# A nanobody against TsaE

The binder covers a surface of TsaE where an exposed strand, with a loop leading into it, lies beside a helical stretch bearing hydrophobic and acidic side chains. The target is the tRNA threonylcarbamoyladenosine biosynthesis protein from the Bacteroidota/Chlorobiota group, and the binder is a nanobody. All structures and outcomes here are model predictions, plausible but untested by experiment.

Target sequence: MSELLQSTSEQQTREAARSMASSLQRGDVVALYGELGAGKTQFVKGLCDGFRVRDAVTSPTFVILNRYSGVDGRNKEIFLFHFDLYRVQSAEEIYDLGYEEFLFGNGICVVEWAERLGTLLPSRRYDVKIAFGEGADERRISIDRVE

Starting nanobody: QVQLQESGGGLVAAGGSLRLSCAASGNISRFLLVGWYRQAPGKERELVASILISGKTKYADSVKGRFTISRDNAKNTVYLAMASLKPEDTAVYYCAADKQIYLYFLRGLGFEADYWGQGTQVTVSS

Predicted starting complex, target first:
Amino acid sequence: MSELLQSTSEQQTREAARSMASSLQRGDVVALYGELGAGKTQFVKGLCDGFRVRDAVTSPTFVILNRYSGVDGRNKEIFLFHFDLYRVQSAEEIYDLGYEEFLFGNGICVVEWAERLGTLLPSRRYDVKIAFGEGADERRISIDRVE
Amino acid sequence: QVQLQESGGGLVAAGGSLRLSCAASGNISRFLLVGWYRQAPGKERELVASILISGKTKYADSVKGRFTISRDNAKNTVYLAMASLKPEDTAVYYCAADKQIYLYFLRGLGFEADYWGQGTQVTVSS
Repeated sequence: MSELLQSTSEQQTREAARSMASSLQRGDVVALYGELGAGKTQFVKGLCDGFRVRDAVTSPTFVILNRYSGVDGRNKEIFLFHFDLYRVQSAEEIYDLGYEEFLFGNGICVVEWAERLGTLLPSRRYDVKIAFGEGADERRISIDRVE
Repeated sequence: QVQLQESGGGLVAAGGSLRLSCAASGNISRFLLVGWYRQAPGKERELVASILISGKTKYADSVKGRFTISRDNAKNTVYLAMASLKPEDTAVYYCAADKQIYLYFLRGLGFEADYWGQGTQVTVSS
């Protein structure tokens, strides 16, 4: 299943992610790809909107993992684990974190800079790629289910 | 809001043992990281032990092998079991928690905690 979307604003990027959230279930992994400033954190905010997360969704310098609390479509508590691996240089750096318990657990994992994990990413996941378009605020967003 | 409350401190002879408890008024499993800090008179506050929601632990070198941190999610409590206590362990012990994990935590000791307890005094007599 593949989608290709255009976005002309941070709000449109956030809304695309909000719409995607309705397709996510516990255990799902969303791998985010894109250059610095492409809008990955805005996409995370949109996913969190879809789960009615009330936590502040940020990616402060040197934070590598956040946990947000939201609700699913049946008003049951669901957790989102937001990884930002921009500054991580190797998988060894995150072994002590126990990242596998999150990636194969019962929450939703959203991984910015997912290429830093390489083959450690679950084979069953969503790949979201955000690329710059021609306009300053333009983005091209692809969403692919990977098996 | 979530409040953290320490207990189990007191006076103990050198070589003795104590178990500190950190109870949360809310759900302690909402934190990714819970830890114990201590502050001796005239010294900086230092991280003693930490436990991640995954169950992985870290210890300061000065307490390694003597202290054990553990978590009981059913009781909403984190424990610090302290054995072979020395006068140098005399301090106020604080429970601290964070919803975030920083890269420098993985590379060394310490984390920035948003939630702190009031502290419990541990005094080890010679």

Numbering is sequential along each chain rather than by an antibody scheme. Every replacement is in the binder, and each trial is made from and compared with the reference, the best design so far.

## The CDR3 footprint and its margins

Q: How does p.Ser29Arg/p.Tyr102Glu/p.Leu106Ser fare?

A: It ranks lower. In CDR1, Arg29 keeps the backbone hydrogen bond to target Arg67. In CDR3, Glu102 still meets target Val63 but loses Phe62, while Ser106 only grazes the patch where leucine lay against target Ile64, Ile94 and Leu97. Lost hydrophobic contact is the likely cost.

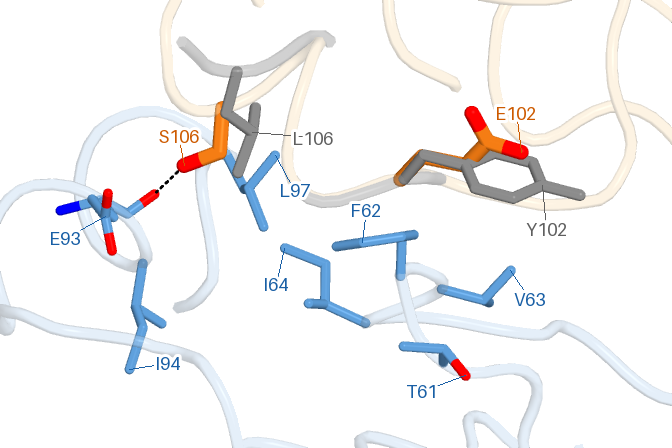
Replacements p.Leu106Ser/p.Tyr102Glu near target Phe62, Val63, Ile64, Ile94 and Leu97, with old side chains gray, new ones orange and target residues blue. The close-ups each come from a single predicted structure, whose polar contacts are dashed; the description keeps to bonds found in a majority of the models.

Q: What does p.Lys56Arg do in CDR2?

A: The ranking hardly moves. Arginine stays against target Gly98 and trades contact with Asp96 for a salt bridge to Glu100, apparently an even exchange.

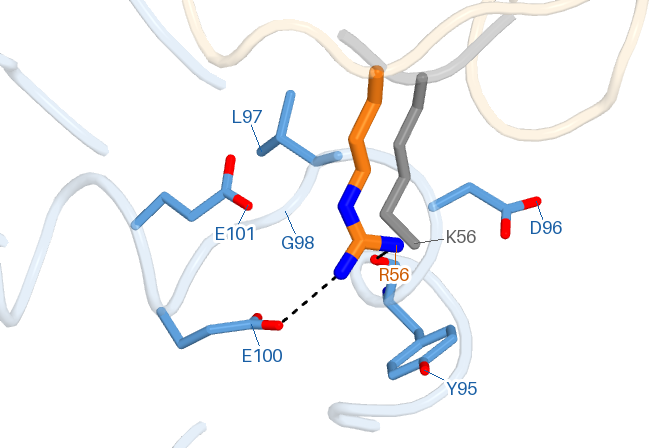
Replacement p.Lys56Arg near target Asp96, Gly98 and Glu100.

Q: What follows from p.Ile101Trp/p.Leu103Phe/p.Leu106Trp in CDR3?

A: A large predicted loss, with no reliable placement of the binder. The original side chains all meet target Ile64, and the backbone at binder positions 101 and 103 hydrogen-bonds to target Ile64, Leu65 and Phe62. Bulky rings may crowd this arrangement.

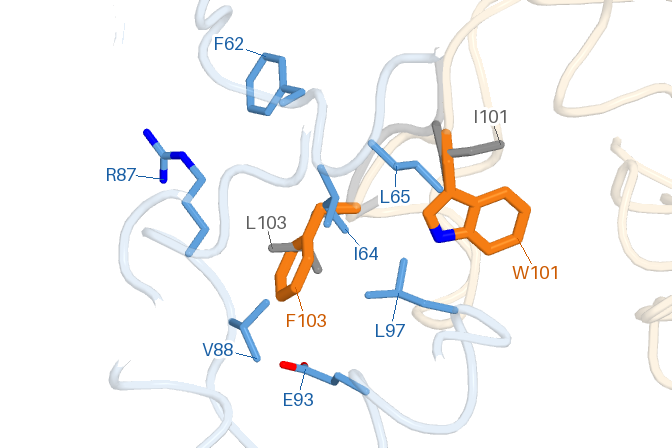
Replacements p.Ile101Trp/p.Leu103Phe near target Phe62, Ile64, Leu65 and Leu97.

Q: And p.Ser29Asp alone?

A: It scores level with the reference. The hydrogen bond to target Arg67 persists, probably because it uses backbone atoms.

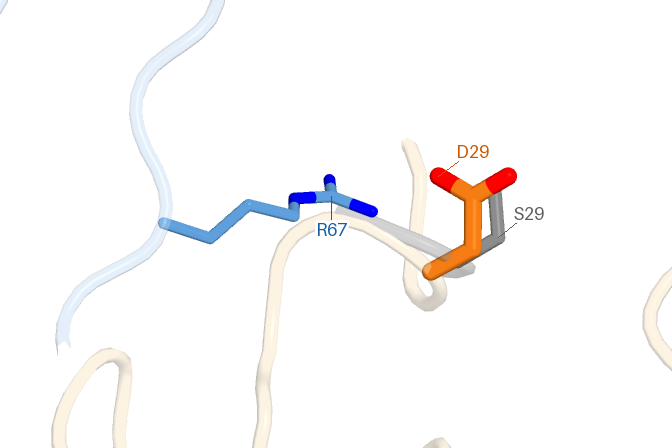
Replacement p.Ser29Asp beside target Arg67.

Q: Where does p.Ser29His/p.Leu103Gly/p.Leu106Asn land?

A: Far below the reference, and the model cannot settle on a complex. Besides altering CDR1, it removes the leucines that cover target Ile64, Arg87, Ile94 and Leu97. Glycine may also loosen the CDR3 backbone.

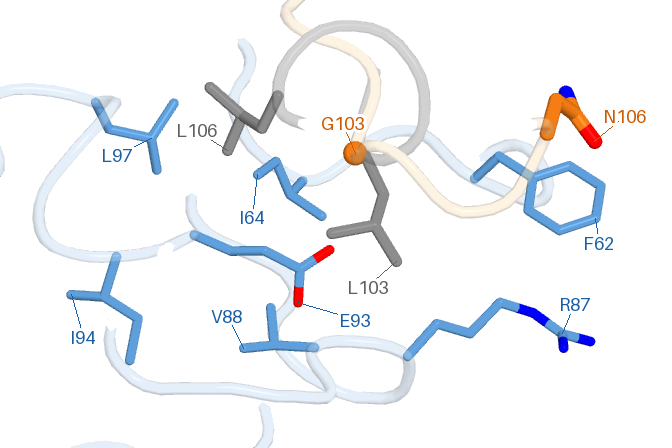
Replacements p.Leu103Gly/p.Leu106Asn near target Ile64, Arg87, Ile94 and Leu97.

Q: What comes of p.Leu32Ala/p.Leu52Ile/p.Tyr102Leu, spread across the three CDRs?

A: A predicted loss. Binder Leu32 spanned target Leu65, Asn66, Arg67, Phe81 and Phe102, whereas alanine makes no lasting contact. Ile52 keeps target Leu97, but Leu102 loses target Phe62. The thinner hydrophobic cover probably matters, though no replacement is isolated.

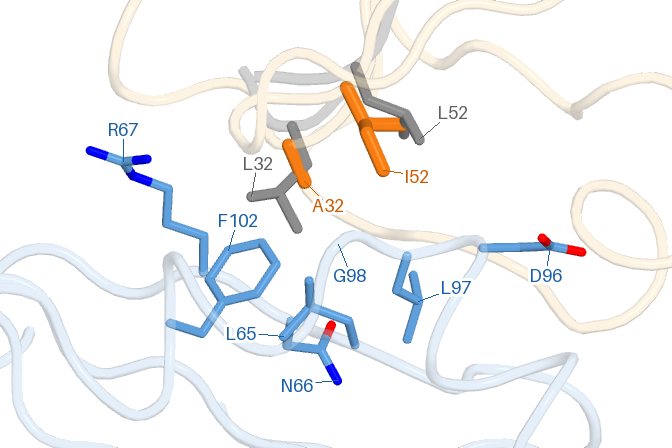
Replacements p.Leu32Ala/p.Leu52Ile near target Leu65, Arg67, Leu97 and Phe102.

## The helical rim and the flanking loops

Q: How does p.Ser54Thr/p.Lys56Arg/p.Gln100Lys compare?

A: It ranks higher and becomes the reference. In CDR2, Thr54 exchanges serine's hydrogen bond to the target Leu97 backbone for one to Glu101, and rests against target Phe102. Arg56 forms a salt bridge with that same glutamate. In CDR3, Lys100 keeps target Val63 but loses Asn66. Arginine alone made no difference, so the gain seems to need at least one of the other replacements.

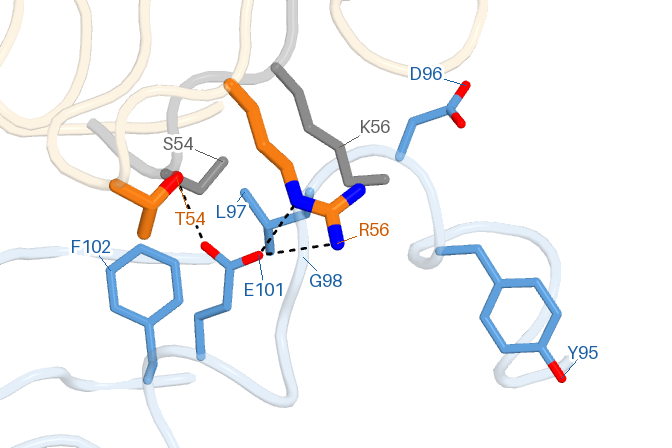
Replacements p.Lys56Arg/p.Ser54Thr near target Leu97, Gly98, Glu101 and Phe102.

Q: What is the effect of p.Ile28Leu/p.Ser29Asp/p.Phe105Asn?

A: The design scores below the reference. Binder positions 28 and 105 have no stable target contact before or after. Asp29 loses the backbone bond to target Arg67, and binder Arg56 loses its bridge to Glu101. Since p.Ser29Asp was harmless earlier, an indirect shift of the loops is possible.

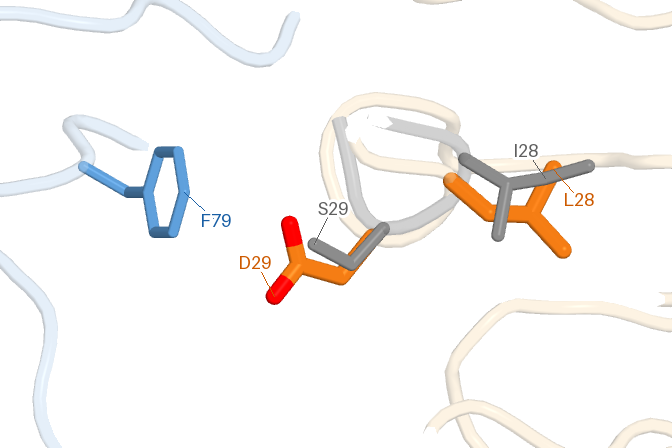
Replacements p.Ser29Asp/p.Ile28Leu near target Phe79.

Q: What about p.Arg56Tyr/p.Lys100Tyr?

A: It ranks lower. Tyr56 lies along target Asp96, Leu97 and Gly98, and Tyr100 reaches Pro60, Val63 and Asn66. However, the bridge to target Glu101 disappears, and binder Leu32 leaves target Phe102. The extra ring contact seems not to repay these losses.

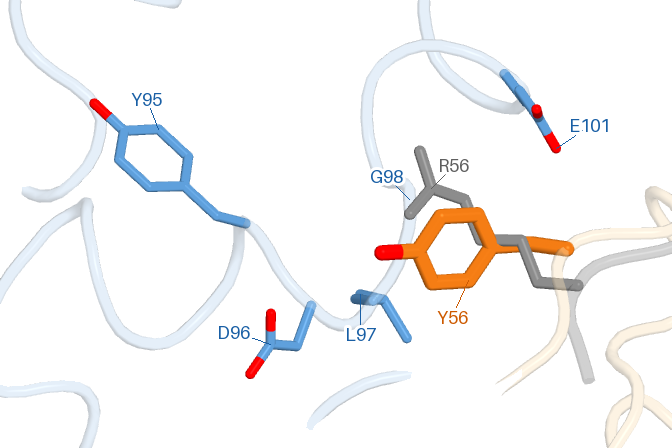
Replacement p.Arg56Tyr near target Asp96, Leu97, Gly98 and Glu101.

Q: How is p.Thr54Arg/p.Tyr102Met/p.Leu106Asn judged?

A: As a large predicted loss, leaving the docking uncertain. It removes the threonine beside target Glu101, the ring on Phe62 and Val63, and the leucine on Ile94. Any of these could be responsible.

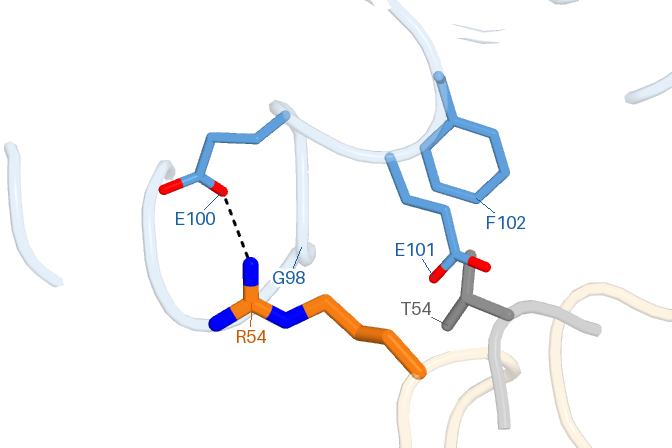
Replacement p.Thr54Arg near target Glu100, Glu101 and Phe102.

Q: What happens with p.Leu109Glu in CDR3?

A: No appreciable change is predicted. Neither side chain touches the target consistently, so the reference stands.

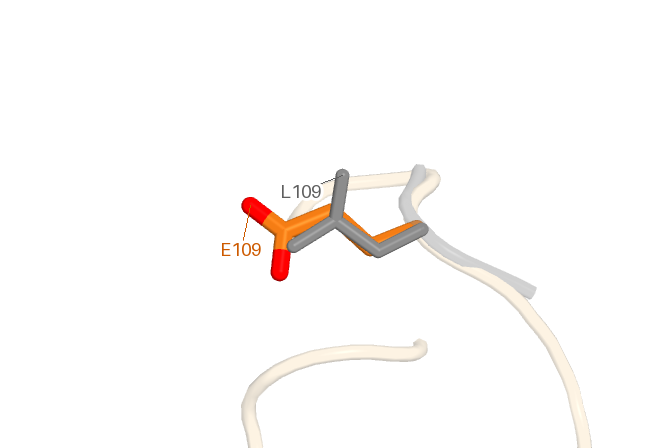
Replacement p.Leu109Glu, with no target residue close enough to draw.

## The strand around Arg67 and its neighbours

Q: Where does p.Arg30Ile/p.Lys99Glu rank?

A: Higher, and both replacements carry forward. In CDR1, Ile30 removes a positive charge close to target Arg67. In CDR3, Glu99 forms a salt bridge with that arginine, where lysine had paired with target Asp55. Both positions keep their backbone bonds to Arg67. Better charge matching is the likely reason, though the credit cannot be divided.

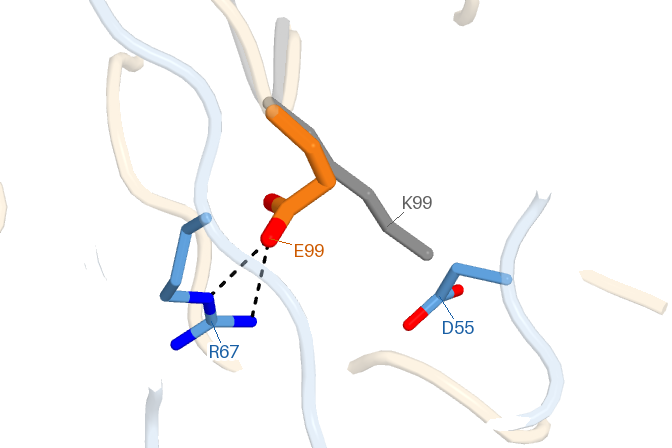
Replacement p.Lys99Glu near target Asp55 and Arg67.

Q: What does p.Ile53Thr/p.Leu103Arg bring?

A: It scores far below the reference. In CDR2, Thr53 keeps target Phe102 but loses isoleucine's contact with Arg67. Arg103 gains hydrogen bonds to target Arg87 and Gln89 and a bridge to Glu93, but leaves Ile64. Binder Leu52 and Leu106 also lose target Leu97 and Ile94, respectively. The polar gains apparently cannot offset the lost hydrophobic fit.

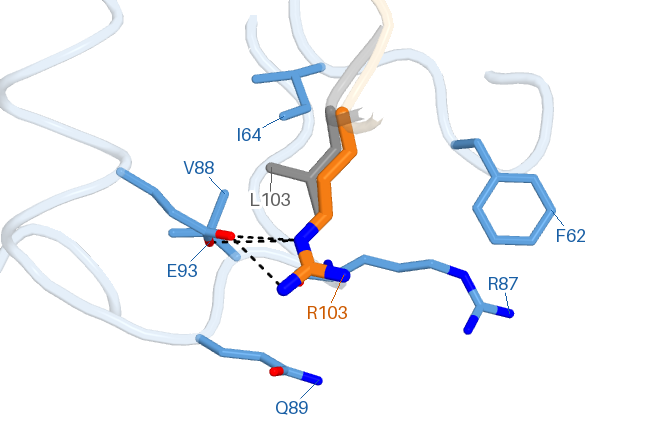
Replacement p.Leu103Arg near target Ile64, Arg87, Gln89 and Glu93.

Q: How does p.Leu109Glu do on the present reference?

A: It again ranks about the same and is not kept. The position still has no steady partner on the target.

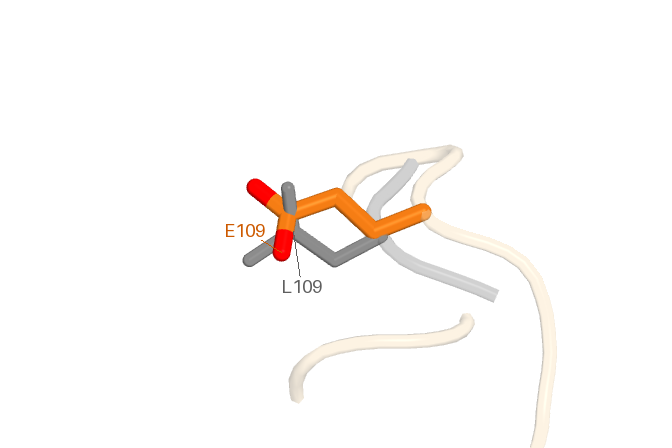
Replacement p.Leu109Glu, with no target residue within drawing range.

Q: What results from p.Glu99Asp?

A: A predicted gain, making this the new reference. Aspartate keeps the backbone bond and salt bridge to target Arg67 and now nestles against it. Binder Ser29 gains hydrogen bonds to target Ser69 and Glu77, plus contact with Phe79, while binder Ile53 leaves Arg67. With the charge unchanged, the shorter side chain probably lets the loops seat better.

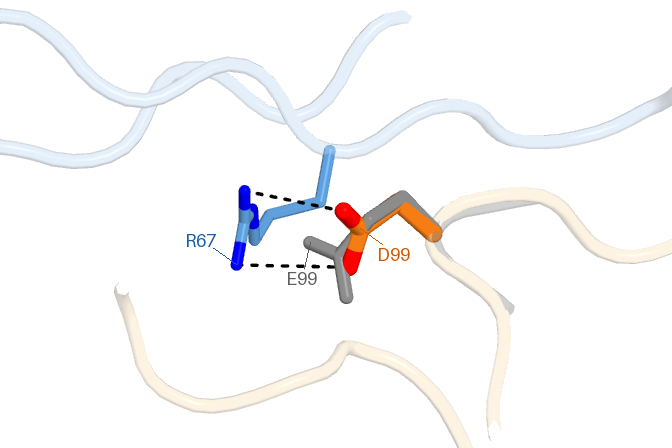
Replacement p.Glu99Asp beside target Arg67.

Q: How does p.Ser29Phe/p.Ile53Leu/p.Tyr102Met perform?

A: It ranks much lower. Phe29 cannot make serine's side-chain hydrogen bonds and loses hold of the target. Leu53 keeps target Phe81 and Phe102 but loses Phe79, and binder Thr54 loses its bond to Glu101. Met102 retains tyrosine's partners, which suggests the trouble lies in CDR1 or CDR2.

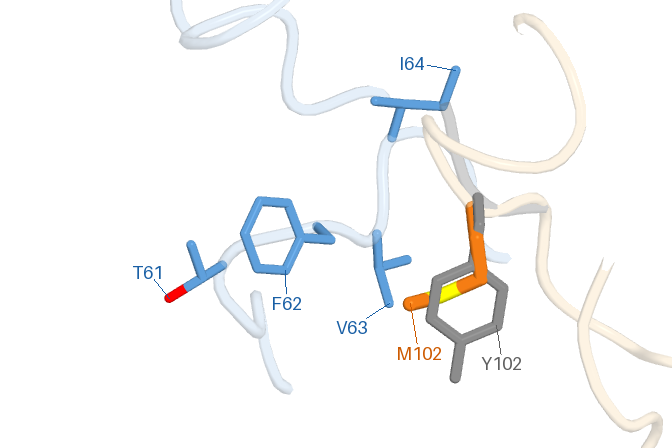
Replacement p.Tyr102Met near target Phe62 and Val63.

Q: And p.Ile30Arg/p.Ile53Val/p.Asp99Glu?

A: The predicted loss is large. Arg30 puts positive charge back beside target Arg67, and Glu99 keeps only its backbone bond there. The smaller Val53 loses target Phe79 and Phe81, while binder Ser29 lets go of Ser69 and Glu77. Repulsion and looser packing plausibly combine.

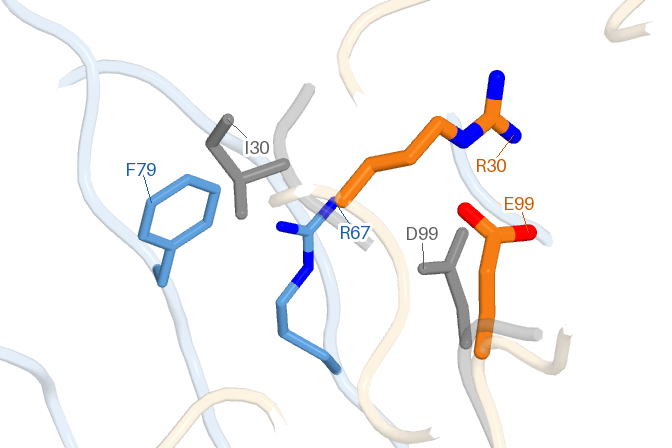
Replacements p.Asp99Glu/p.Ile30Arg near target Arg67 and Phe79.

Q: Where does p.Phe31Gly/p.Leu32Phe/p.Leu106Asn fall?

A: Far below the reference. Binder position 31 only skims target Arg67 either way, Phe32 loses target Phe81, and binder Ile30 loses its bond to Arg67. Asn106 hydrogen-bonds to the target Glu93 backbone but abandons Ile64, Ile94 and Leu97, probably a poor trade.

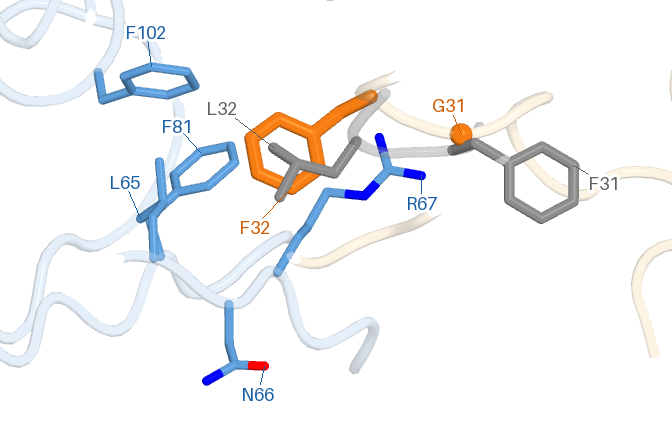
Replacements p.Leu32Phe/p.Phe31Gly near target Leu65, Arg67, Phe81 and Phe102.

## The whole interface

The best design carries p.Arg30Ile/p.Ser54Thr/p.Lys56Arg/p.Lys99Asp/p.Gln100Lys. It ranks far higher than the start, and its interface is predicted with confidence.

Final nanobody: QVQLQESGGGLVAAGGSLRLSCAASGNISIFLLVGWYRQAPGKERELVASILITGRTKYADSVKGRFTISRDNAKNTVYLAMASLKPEDTAVYYCAADDKIYLYFLRGLGFEADYWGQGTQVTVSS

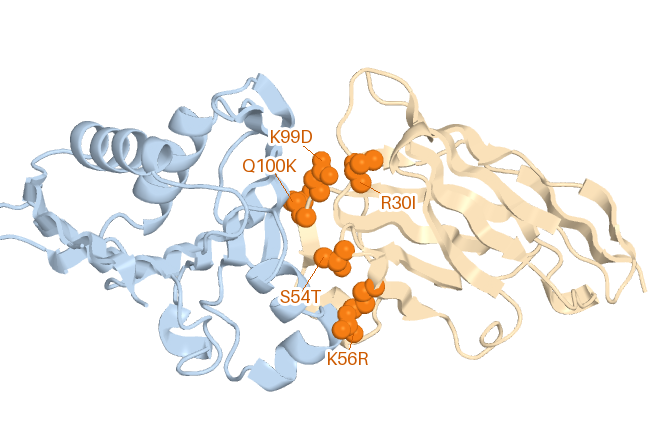
The final complex, with the target pale blue, the binder pale orange and side chains that differ from the start as orange spheres.

The predictions favor a CDR3 whose backbone at positions 99, 101 and 103 pairs with the target from Phe62 to Arg67. Binder Ile101, Leu103 and Leu106 supply medium-sized aliphatic cover around target Ile64, Tyr102 lies over Phe62 and Val63, and Arg107 pairs with Glu93. Binder Leu32, Leu52 and Ile53 extend the hydrophobic contact across target Leu97 and its phenylalanines at 79, 81 and 102.

Around target Arg67, the favored binder has a short acid at 99, an uncharged residue at 30, and serine at 29 to reach Ser69 and Glu77. Target Glu101 is well served by binder Thr54 together with Arg56, while binder position 109 seems to matter little.

The predictions argue against positive charge beside target Arg67, and against bulky rings or polar side chains in place of the aliphatic CDR3 core. Every design that replaced binder Leu106 ranks lower, although each had other replacements too, so these warnings rest on combinations rather than single changes.